Q: An aspartate near the target's C-terminus stands out, with an arginine, a lysine and a glutamate of the antibody gathered around it. The target is a PPC domain-containing protein from Bilateria, possibly a single domain of it: MAESALKVFPMRLTPGMELRTSLQDFVREKGLKAPFVMTCCGSVTKITLRFAQKPDGGINDIKTFNEHFEITSLVGTFSSELLEGCECHLHITLGRADGSTLSGHLVGDAIIFTTAEVVLGECTDAVFTREFDEATGFDELVVKPRKD

The starting binder is an antibody Fv: VH: EVQLVESGGGLVQPGGSLRLSCAASGFTFRKSAMNWVRQAPGKGLEWVGEIKPREKKLTTHYAESVKGRFTISRDDSKNSLYLQMNSLKTEDTAVYYCARVVSYGSDAEYNKLGFDPWGQGTTVTVSS VL: DIVMTQTPLSLSVTPGQPASISCKSSQSLLNKIGKTDLNWVLQKPGQSPQRLIYEVSKRASGVPDRFSGSGSGTDFTLKISRVEAEDVGVYYCMQLLELTTFGQGTKLEIK

A model of the two together, with the target as the first chain:
């Protein structure tokens, strides 16, 4: 495990912007190699989530909600690949009008209602990639030292 | 540059077998779903089948017209896609293309951006 | 299987004039995250197919803005605002929602 310096990027997303793609575009435009979400709060009018796999191994539920939510937490990392766009792994927690919560893997449209106040962190001495992991059977995060 | 190059086409008798190859370069092949598409002389495009990346368990699917006769495989260490064709029929005569599904992110199954690139094609002729 | 039906199957157009191609699917192409898996592919004479439009209306890199796609649900349209000689070829709609299927193709010729 190598230590890394931190560079931060504060930004605001405005009404009608899509949360995932706006952050992906920013990561791509800035050429960030090891970015992560430090903080995000705001509100959305639409969200699409993939939920936890059921114990019986069934297909994970994916649902779209067209209602107003408070964004209370967004966490995750981004990595760059030769495929178009950057890969992101984002989990979100939301508050509903009645105060109940909803959370899951952010997979589709997340449409900003009034604002999203975001700070991205960048590990300036690292590179994030996704590489096949034999033990899990999935592409998993690999943290590499930056060579430049 | 992103590139796909098919090879292995030729003349074969009905009931015979043939194996096509597709060499990939310029992109992360192991993360891409790959497809075979064919085009009979003077006809339109017909999907043959797909193979998913290893993270999707290398799952394959086939058109009904080829199911049970054709097998798609891949070798990620060689950046290569294969089509094994058995029990060939005259209606299998076509130009065979390989194609990459363009997608991105951990939600690639729901963010497909079409087929790009396509290879140049390799010709299979099944004739007595 | 999702059936894709194109009309017309052949189109002869005077240079500089518009062209329109219709594609109808046997079922909705909307996926679980709200994106529509409808694509257009162009095969120029003697060439391999090439990506033209993805997600109904998004142009692939290098595709001129005279090409536009539209539609929703099961009904889709490709339009060329001013046809040029280089646009000749066969146009296919293609769905990626459930496996892959192509329309029959529309041959565009210059009159």
């Amino acid at each position: 495990m190598a230590e890394s310096a931190l560079k931060v990027f504060p930004m605001r997303l405005t009404p009608g912007m899509e949360l995932r793609t706006s952050l992906q575009d920013f990561v791509r435009e800035k050429g960030l190699k090891a970015p992560f979400v430090m903080t995000c709060c705001g509100s959305v009018t639409k969200i699409t989530l993939r939920f936890a796999q059921k114990p019986d191994g069934g297909i994970n539920d994916i649902k779209t909600f067209n209602e107003h939510f408070e964004i209370t937490s967004l966490v995750g990392t981004f990595s760059s690949e030769l495929l178009e766009g950057c890969e992101c792994h984002l989990h979100i927690t939301l508050g509903r009008a009645d105060g109940s919560t909803l959370s899951g893997h952010l997979v589709g449209d997340a449409i900003i209602f009034t604002t999203a106040e975001v700070v991205l962190g960048e590990c300036t001495d690292a590179v994030f990639t996704r590489e096949f992991d034999e033990a899990t059977g999935f592409d998993e995060l690999v943290v590499k030292p930056r060579k430049d | 540059e992103v590139q796909l190059v098919e090879s292995g086409g030729g003349l074969v008798q009905p009931g015979g077998s043939l194996r096509l190859s597709c060499a990939a370069s310029g992109f992360t092949f192991r993360k891409s779903a790959m497809n075979w598409v064919r085009q009979a002389p003077g006809k339109g495009l017909e999907w043959v089948g797909e193979i998913k990346p290893r993270e999707k368990k290398l799952t394959t699917h086939y058109a009904e017209s080829v199911k049970g006769r054709f097998t798609i495989s891949r070798d990620d260490s060689k950046n290569s896609l294969y089509l094994q064709m058995n029990s060939l029929k005259t209606e299998d005569t076509a130009v065979y293309y390989c194609a990459r599904v363009v997608s991105y992110g951990s939600d690639a199954e729901y963010n497909k951006l079409g087929f790009d690139p396509w290879g140049q094609g390799t010709t299979v002729t099944v004739s007595s | 299987d999702i059936v894709m039906t194109q009309t017309p199957l052949s189109l002869s157009v005077t240079p500089g004039q518009p062209a329109s191609i219709s594609c109808k699917s046997s079922q909705s192409l909307l996926n679980k995250i709200g994106k529509t898996d409808l694509n257009w592919v162009l095969q120029k004479p003697g060439q391999s197919p090439q990506r033209l439009i993805y997600e109904v209306s998004k142009r692939a890199s290098g595709v001129p803005d005279r090409f536009s796609g539209s539609g929703s649900g099961t009904d889709f349209t490709l339009k060329i605002s001013r046809v040029e000689a280089e646009d000749v070829g066969v146009y296919y709609c293609m769905q990626l929602l459930e496996l892959t299927t192509f329309g029959q193709g529309t041959k565009l010729e210059i009159k």

How should I read this complex?

A: The structures and outcomes are all computed, and no experiment supports any verdict on binding. That aspartate is Asp139. Target residues have no prefix, while H: and L: mark the binder's heavy and light chains, each numbered sequentially. Every mutant is built on the best design so far, the incumbent, and compared with it.

Q: What does H:p.Lys31Tyr do in CDR-H1?

A: It is expected to hurt. H:Lys31 forms salt bridges with Glu81, Glu87 and Asp139, rests against Arg130 and hydrogen-bonds to its backbone. With tyrosine, no reliable binding pose emerges. A neutral ring probably cannot replace a positive charge among those carboxylates.

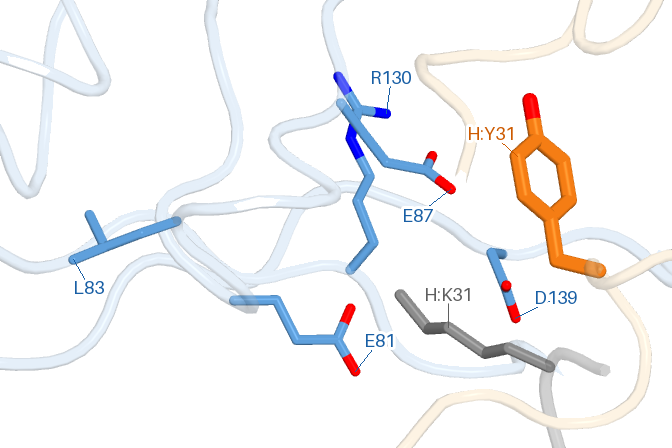
H:p.Lys31Tyr near Glu81, Glu87, Arg130 and Asp139, with the old side chain gray, the new one orange and target residues blue. Only one of the repeated predictions is pictured each time, with dashes for its possible hydrogen bonds; only those that persist from model to model count as bonds in the text.

Q: And its neighbour, with H:p.Arg30Ser?

A: This too is expected to hurt. H:Arg30 pairs with Asp139, hydrogen-bonds to the Arg130 backbone and lies against Glu131. The mutant cannot be placed with confidence, plausibly because serine has neither the reach nor the charge for that role.

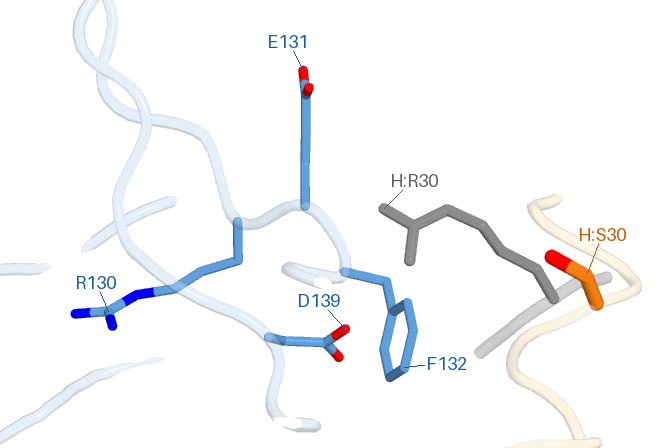
H:p.Arg30Ser beside Arg130, Glu131, Phe132 and Asp139.

Q: What about H:p.Tyr104Lys in CDR-H3?

A: Lysine is expected to hurt. The tyrosine lies against Gln24 and Gly85, whereas the mutant's placement is uncertain. A slim, flexible chain may cover that surface less well than a flat ring.

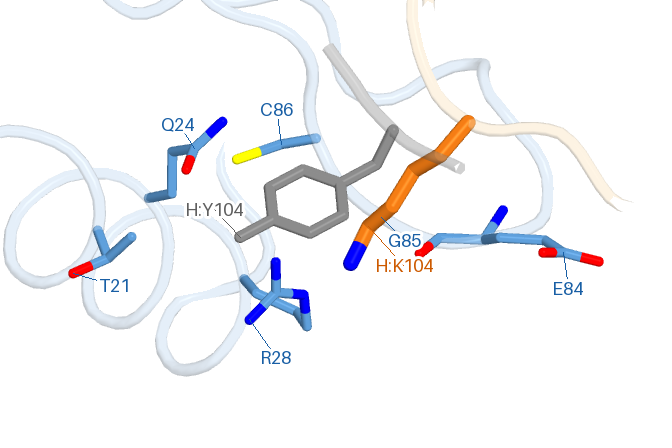
H:p.Tyr104Lys with Thr21, Gln24, Arg28 and Gly85.

Q: How does H:p.Ser32Arg fare in CDR-H1?

A: It is expected to hurt. The serine only grazes Leu83, and the arginine mutant has no dependable pose. A long, charged side chain may be a poor partner for that hydrophobic leucine.

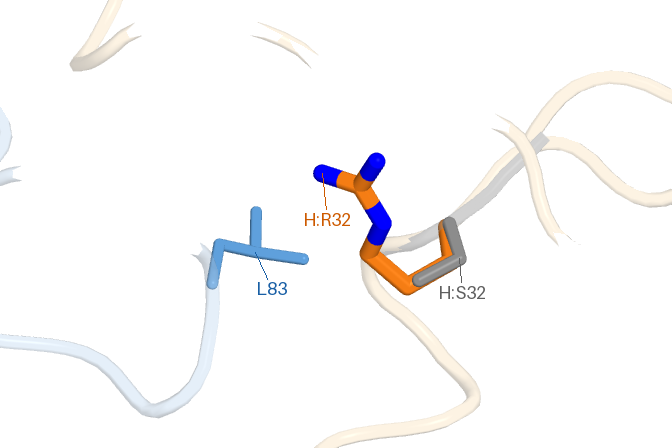
H:p.Ser32Arg beside Leu83, overlaid on the incumbent's pose.

Q: What happens with H:p.Tyr104Arg?

A: Little change is expected, so the start remains the incumbent. Arginine keeps the Gln24 contact and trades Gly85 for Thr21, but approaches the similarly charged Arg28. Elsewhere, H:Glu55 loses its hydrogen bond to the Asp139 backbone. The flat guanidinium group may imitate a ring better than lysine can.

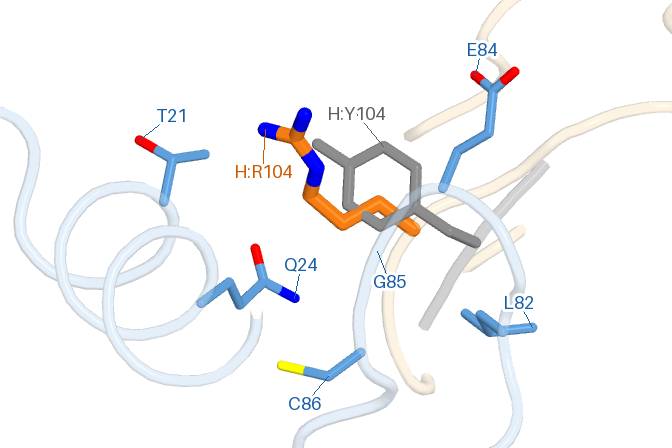
H:p.Tyr104Arg among Thr21, Gln24, Glu84 and Gly85.

Q: And H:p.Ser32Tyr?

A: Tyrosine is expected to help, and this mutant becomes the incumbent. Where serine brushes Leu83, tyrosine brushes Leu83 and Glu84. An aromatic ring is a reasonable neighbour for leucine, but contacts this faint do not explain the gain.

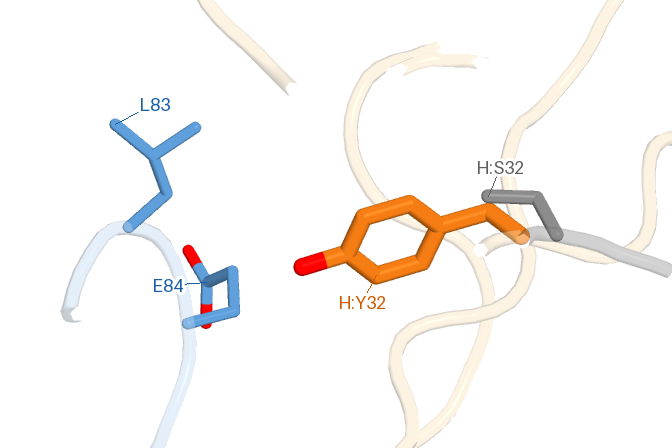
H:p.Ser32Tyr next to Leu83 and Glu84.

Q: What about H:p.Arg30Ser together with L:p.Ile33Val in CDR-L1?

A: The pair is expected to hurt badly. In the incumbent, H:Arg30 engages Asp139 and the Arg130 backbone, while L:Ile33 nestles against Thr48, Ile62 and Gly108. Both side chains get shorter and no trustworthy pose remains, but this mutant alone cannot divide the blame.

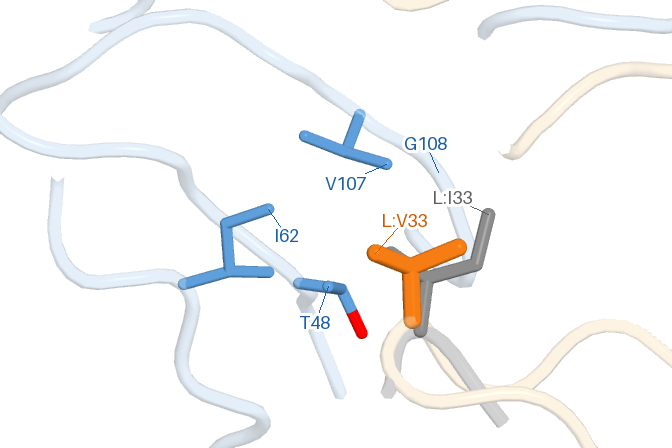
L:p.Ile33Val with Thr48, Ile62, Val107 and Gly108.

Q: And H:p.Arg30Ser alone, on this incumbent?

A: By itself it is also expected to hurt badly. The arginine's links to Asp139 and Arg130 again give way to an uncertain pose. This substitution is enough for a large loss, which leaves the effect of the light-chain valine unknown.

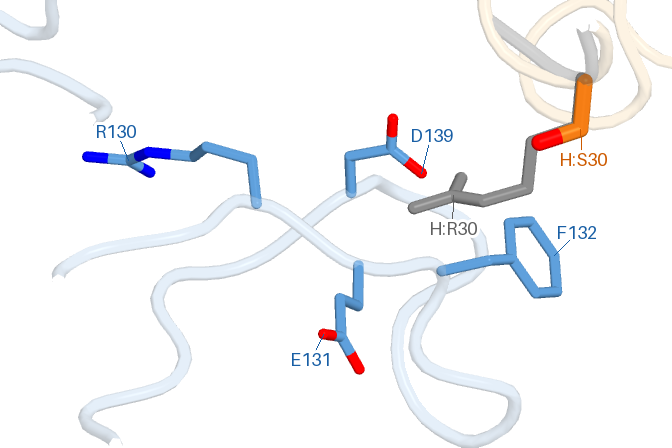
H:p.Arg30Ser overlaid on the incumbent's pose, near Arg130, Glu131 and Asp139.

Q: What does H:p.Gly105Ala do in CDR-H3?

A: It is expected to be about neutral, and glycine stays. Either residue makes only glancing contact with Glu87, so the extra methyl group seems to be tolerated without adding anything useful.

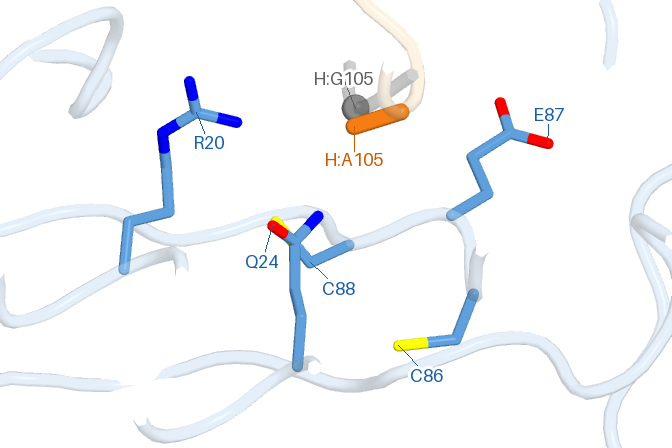
H:p.Gly105Ala near Arg20, Gln24, Glu87 and Cys88.

Q: How about H:p.Tyr104Gly?

A: Removing that side chain is expected to hurt severely. The incumbent's tyrosine leans on Gln24, while the glycine mutant has no convincing placement. Lost packing and a floppier loop could both contribute, which fits the milder results with lysine and arginine.

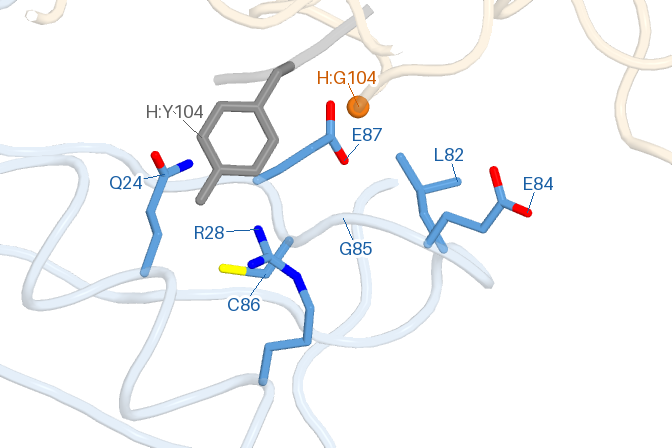
H:p.Tyr104Gly with Gln24, Arg28, Glu84 and Gly85.

Q: What comes of H:p.Glu55Thr in CDR-H2?

A: It is expected to help, and it joins H:Tyr32 in the incumbent. The glutamate contacts Phe138 and Asp139 and hydrogen-bonds to the latter's backbone, but puts negative charge beside negative charge. Threonine gives up that hydrogen bond, keeps the packing and also reaches Phe132. Relief from repulsion, along with a compact fit against the phenylalanines, probably outweighs the lost bond.

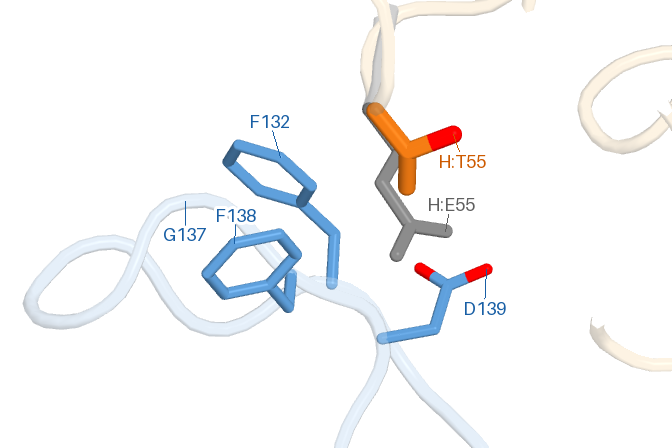
H:p.Glu55Thr beside Phe132, Gly137, Phe138 and Asp139.

Q: And next door, H:p.Arg54Phe?

A: That is expected to hurt greatly. Phenylalanine preserves the arginine's contact with Phe132 but cannot form its salt bridge to Glu134. Farther away, H:Arg30 loses its hydrogen bond to the Arg130 backbone, and H:Lys31 its bridges to Glu87 and Asp139. H:Asp116 also comes close to the negative Glu84. New contacts of H:Asp107 with Arg50 and L:Ile33 with Val107 apparently fail to compensate.

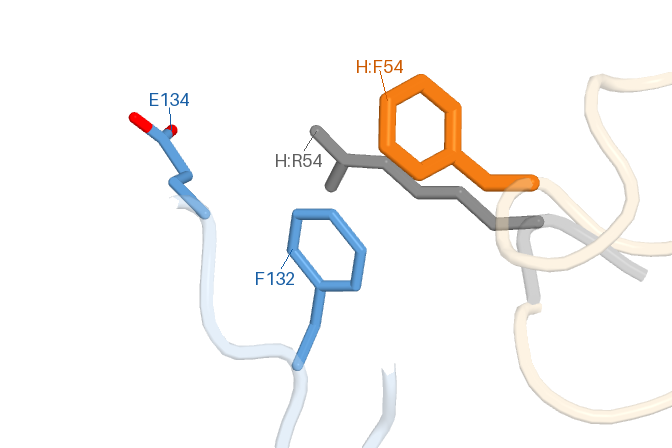
H:p.Arg54Phe with Phe132 and Glu134.

Q: What about H:p.Thr55Lys?

A: Lysine here is expected to hurt badly. Threonine sits against Phe132, Phe138 and Asp139, whereas the mutant cannot be reliably positioned. A charge opposite to that of Asp139 is evidently not enough. Lysine may be too long, or unwelcome where H:Arg30 and H:Lys31 already supply positive charge.

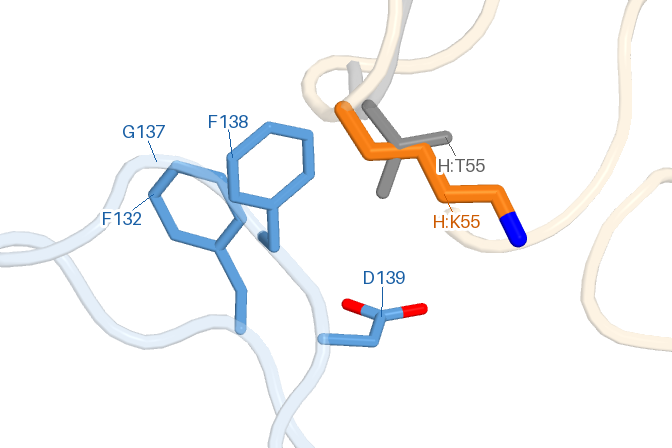
H:p.Thr55Lys near Phe132, Phe138 and Asp139.

Q: How does H:p.Arg30Gln compare?

A: It is expected to hurt severely. Arginine ties Asp139 and the Arg130 backbone to the binder, and with glutamine the pose is unresolved. Glutamine is longer than serine and can donate hydrogen bonds, so the results together suggest a need for arginine's charge or full reach.

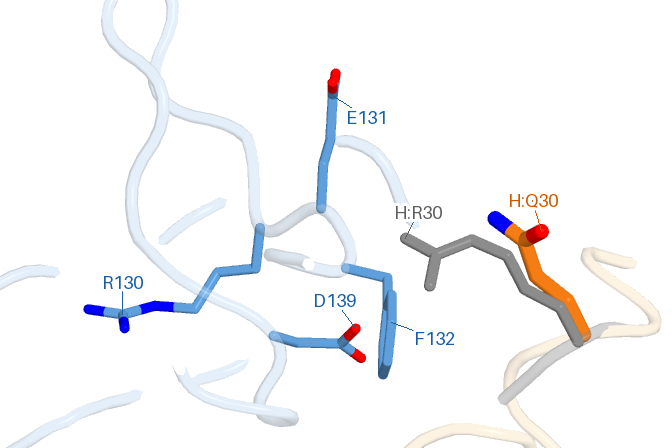
H:p.Arg30Gln overlaid on the incumbent's pose, with Arg130, Phe132 and Asp139.

Q: What does L:p.Gly34Glu do in CDR-L1?

A: This substitution is expected to help and is carried forward. Glycine has no lasting contact with the target, while glutamate reaches Thr64. No salt bridge to the target appears, so the benefit may come from added contact surface more than from charge.

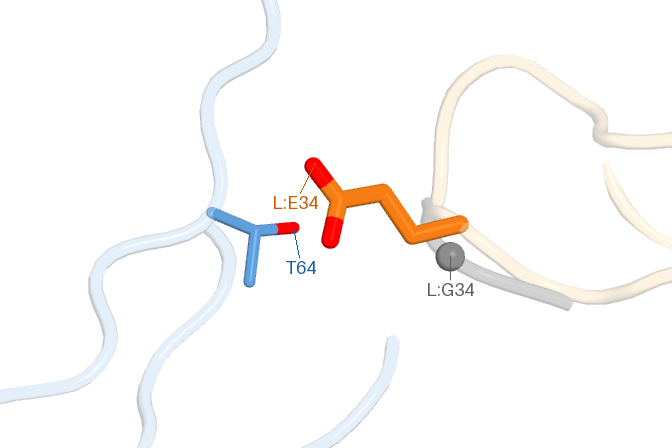
L:p.Gly34Glu beside Thr64.

Q: And H:p.Arg100Ile with H:p.Tyr104Asp, both in CDR-H3?

A: Together they are expected to help, and both enter the incumbent. H:Arg100 only skims Glu84, whereas isoleucine settles against Leu83. H:Tyr104, which by now rests on Glu84, gives way to an aspartate that forms a salt bridge with Arg20 and hydrogen-bonds through its backbone to Gln24.

H:Phe27 and H:Tyr32 also close in on Leu83, the tyrosine hydrogen-bonding to its backbone, while H:Lys31 loses contact with Leu82. Enclosing the leucine and pairing with Arg20 are both plausible gains, but neither substitution can be credited alone.

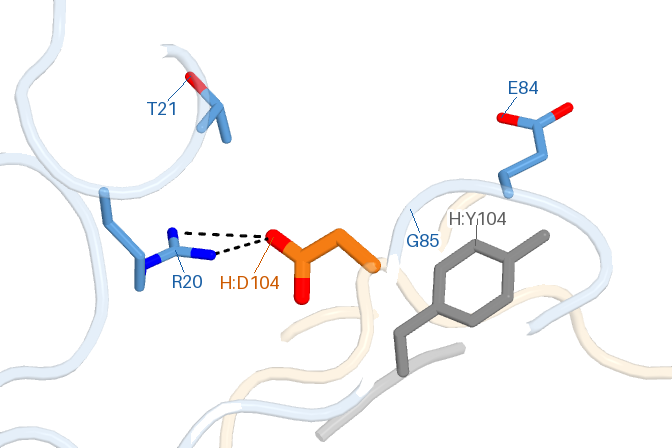
H:p.Tyr104Asp with Arg20, Thr21, Glu84 and Gly85.

Q: What happens with H:p.Tyr32Gln?

A: Glutamine is expected to hurt greatly, so tyrosine stays. The packing and hydrogen bond at Leu83 are replaced by a faint touch on Leu82, and H:Lys31 loses its salt bridge to Asp139. Given that serine and arginine also fare less well here, the ring probably covers the leucine and may steady the loop.

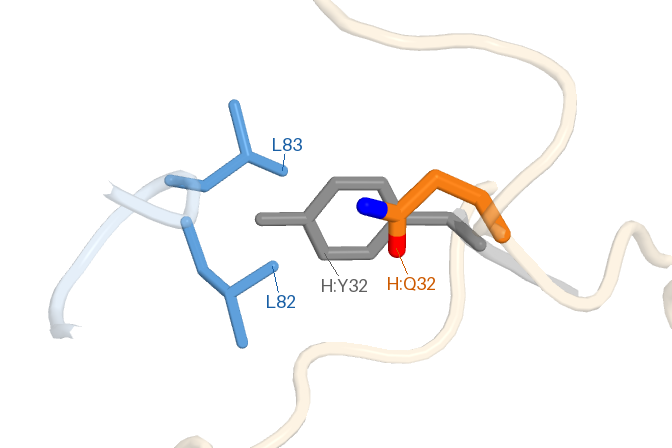
H:p.Tyr32Gln next to Leu82 and Leu83.

Q: Which design ranks highest overall?

A: The one carrying H:p.Ser32Tyr, H:p.Glu55Thr, H:p.Arg100Ile, H:p.Tyr104Asp and L:p.Gly34Glu. It is predicted to be far better than the start, with a confidently modelled interface. Its sequence is: VH: EVQLVESGGGLVQPGGSLRLSCAASGFTFRKYAMNWVRQAPGKGLEWVGEIKPRTKKLTTHYAESVKGRFTISRDDSKNSLYLQMNSLKTEDTAVYYCAIVVSDGSDAEYNKLGFDPWGQGTTVTVSS VL: DIVMTQTPLSLSVTPGQPASISCKSSQSLLNKIEKTDLNWVLQKPGQSPQRLIYEVSKRASGVPDRFSGSGSGTDFTLKISRVEAEDVGVYYCMQLLELTTFGQGTKLEIK

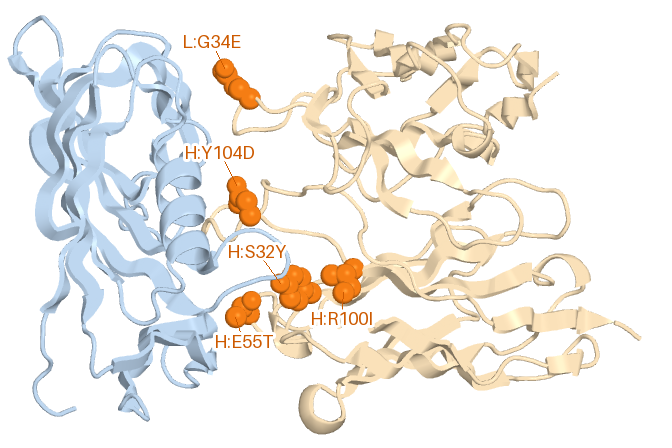
The final complex, with the target pale blue, the binder pale orange and side chains that differ from the start as orange spheres.

Q: What does this target want from a binder?

A: The predictions favor long, positive side chains facing its acidic patch: H:Arg30 at Asp139, H:Lys31 at Glu87 and Asp139, and H:Arg54 at Glu134. Beside them, they prefer a compact, neutral H:Thr55 against Phe132 and Phe138.

Around Leu83 they favor aromatic and hydrophobic residues, notably H:Tyr32, accompanied by H:Val2, H:Phe27 and H:Ile100. H:Asp104 and H:Asp107 meet the target's Arg20 and Arg50, although H:Asp104 and H:Ile100 are supported only as a pair. The light chain broadens the interface, with L:Ile33 against Thr48 and Ile62, L:Glu34 against Thr64, and L:Arg51 paired with Glu84.

The predictions argue against neutralizing the basic residues at H:30, H:31 or H:54, placing glutamate or lysine at H:55, giving up the ring at H:32, or putting glycine or lysine at H:104.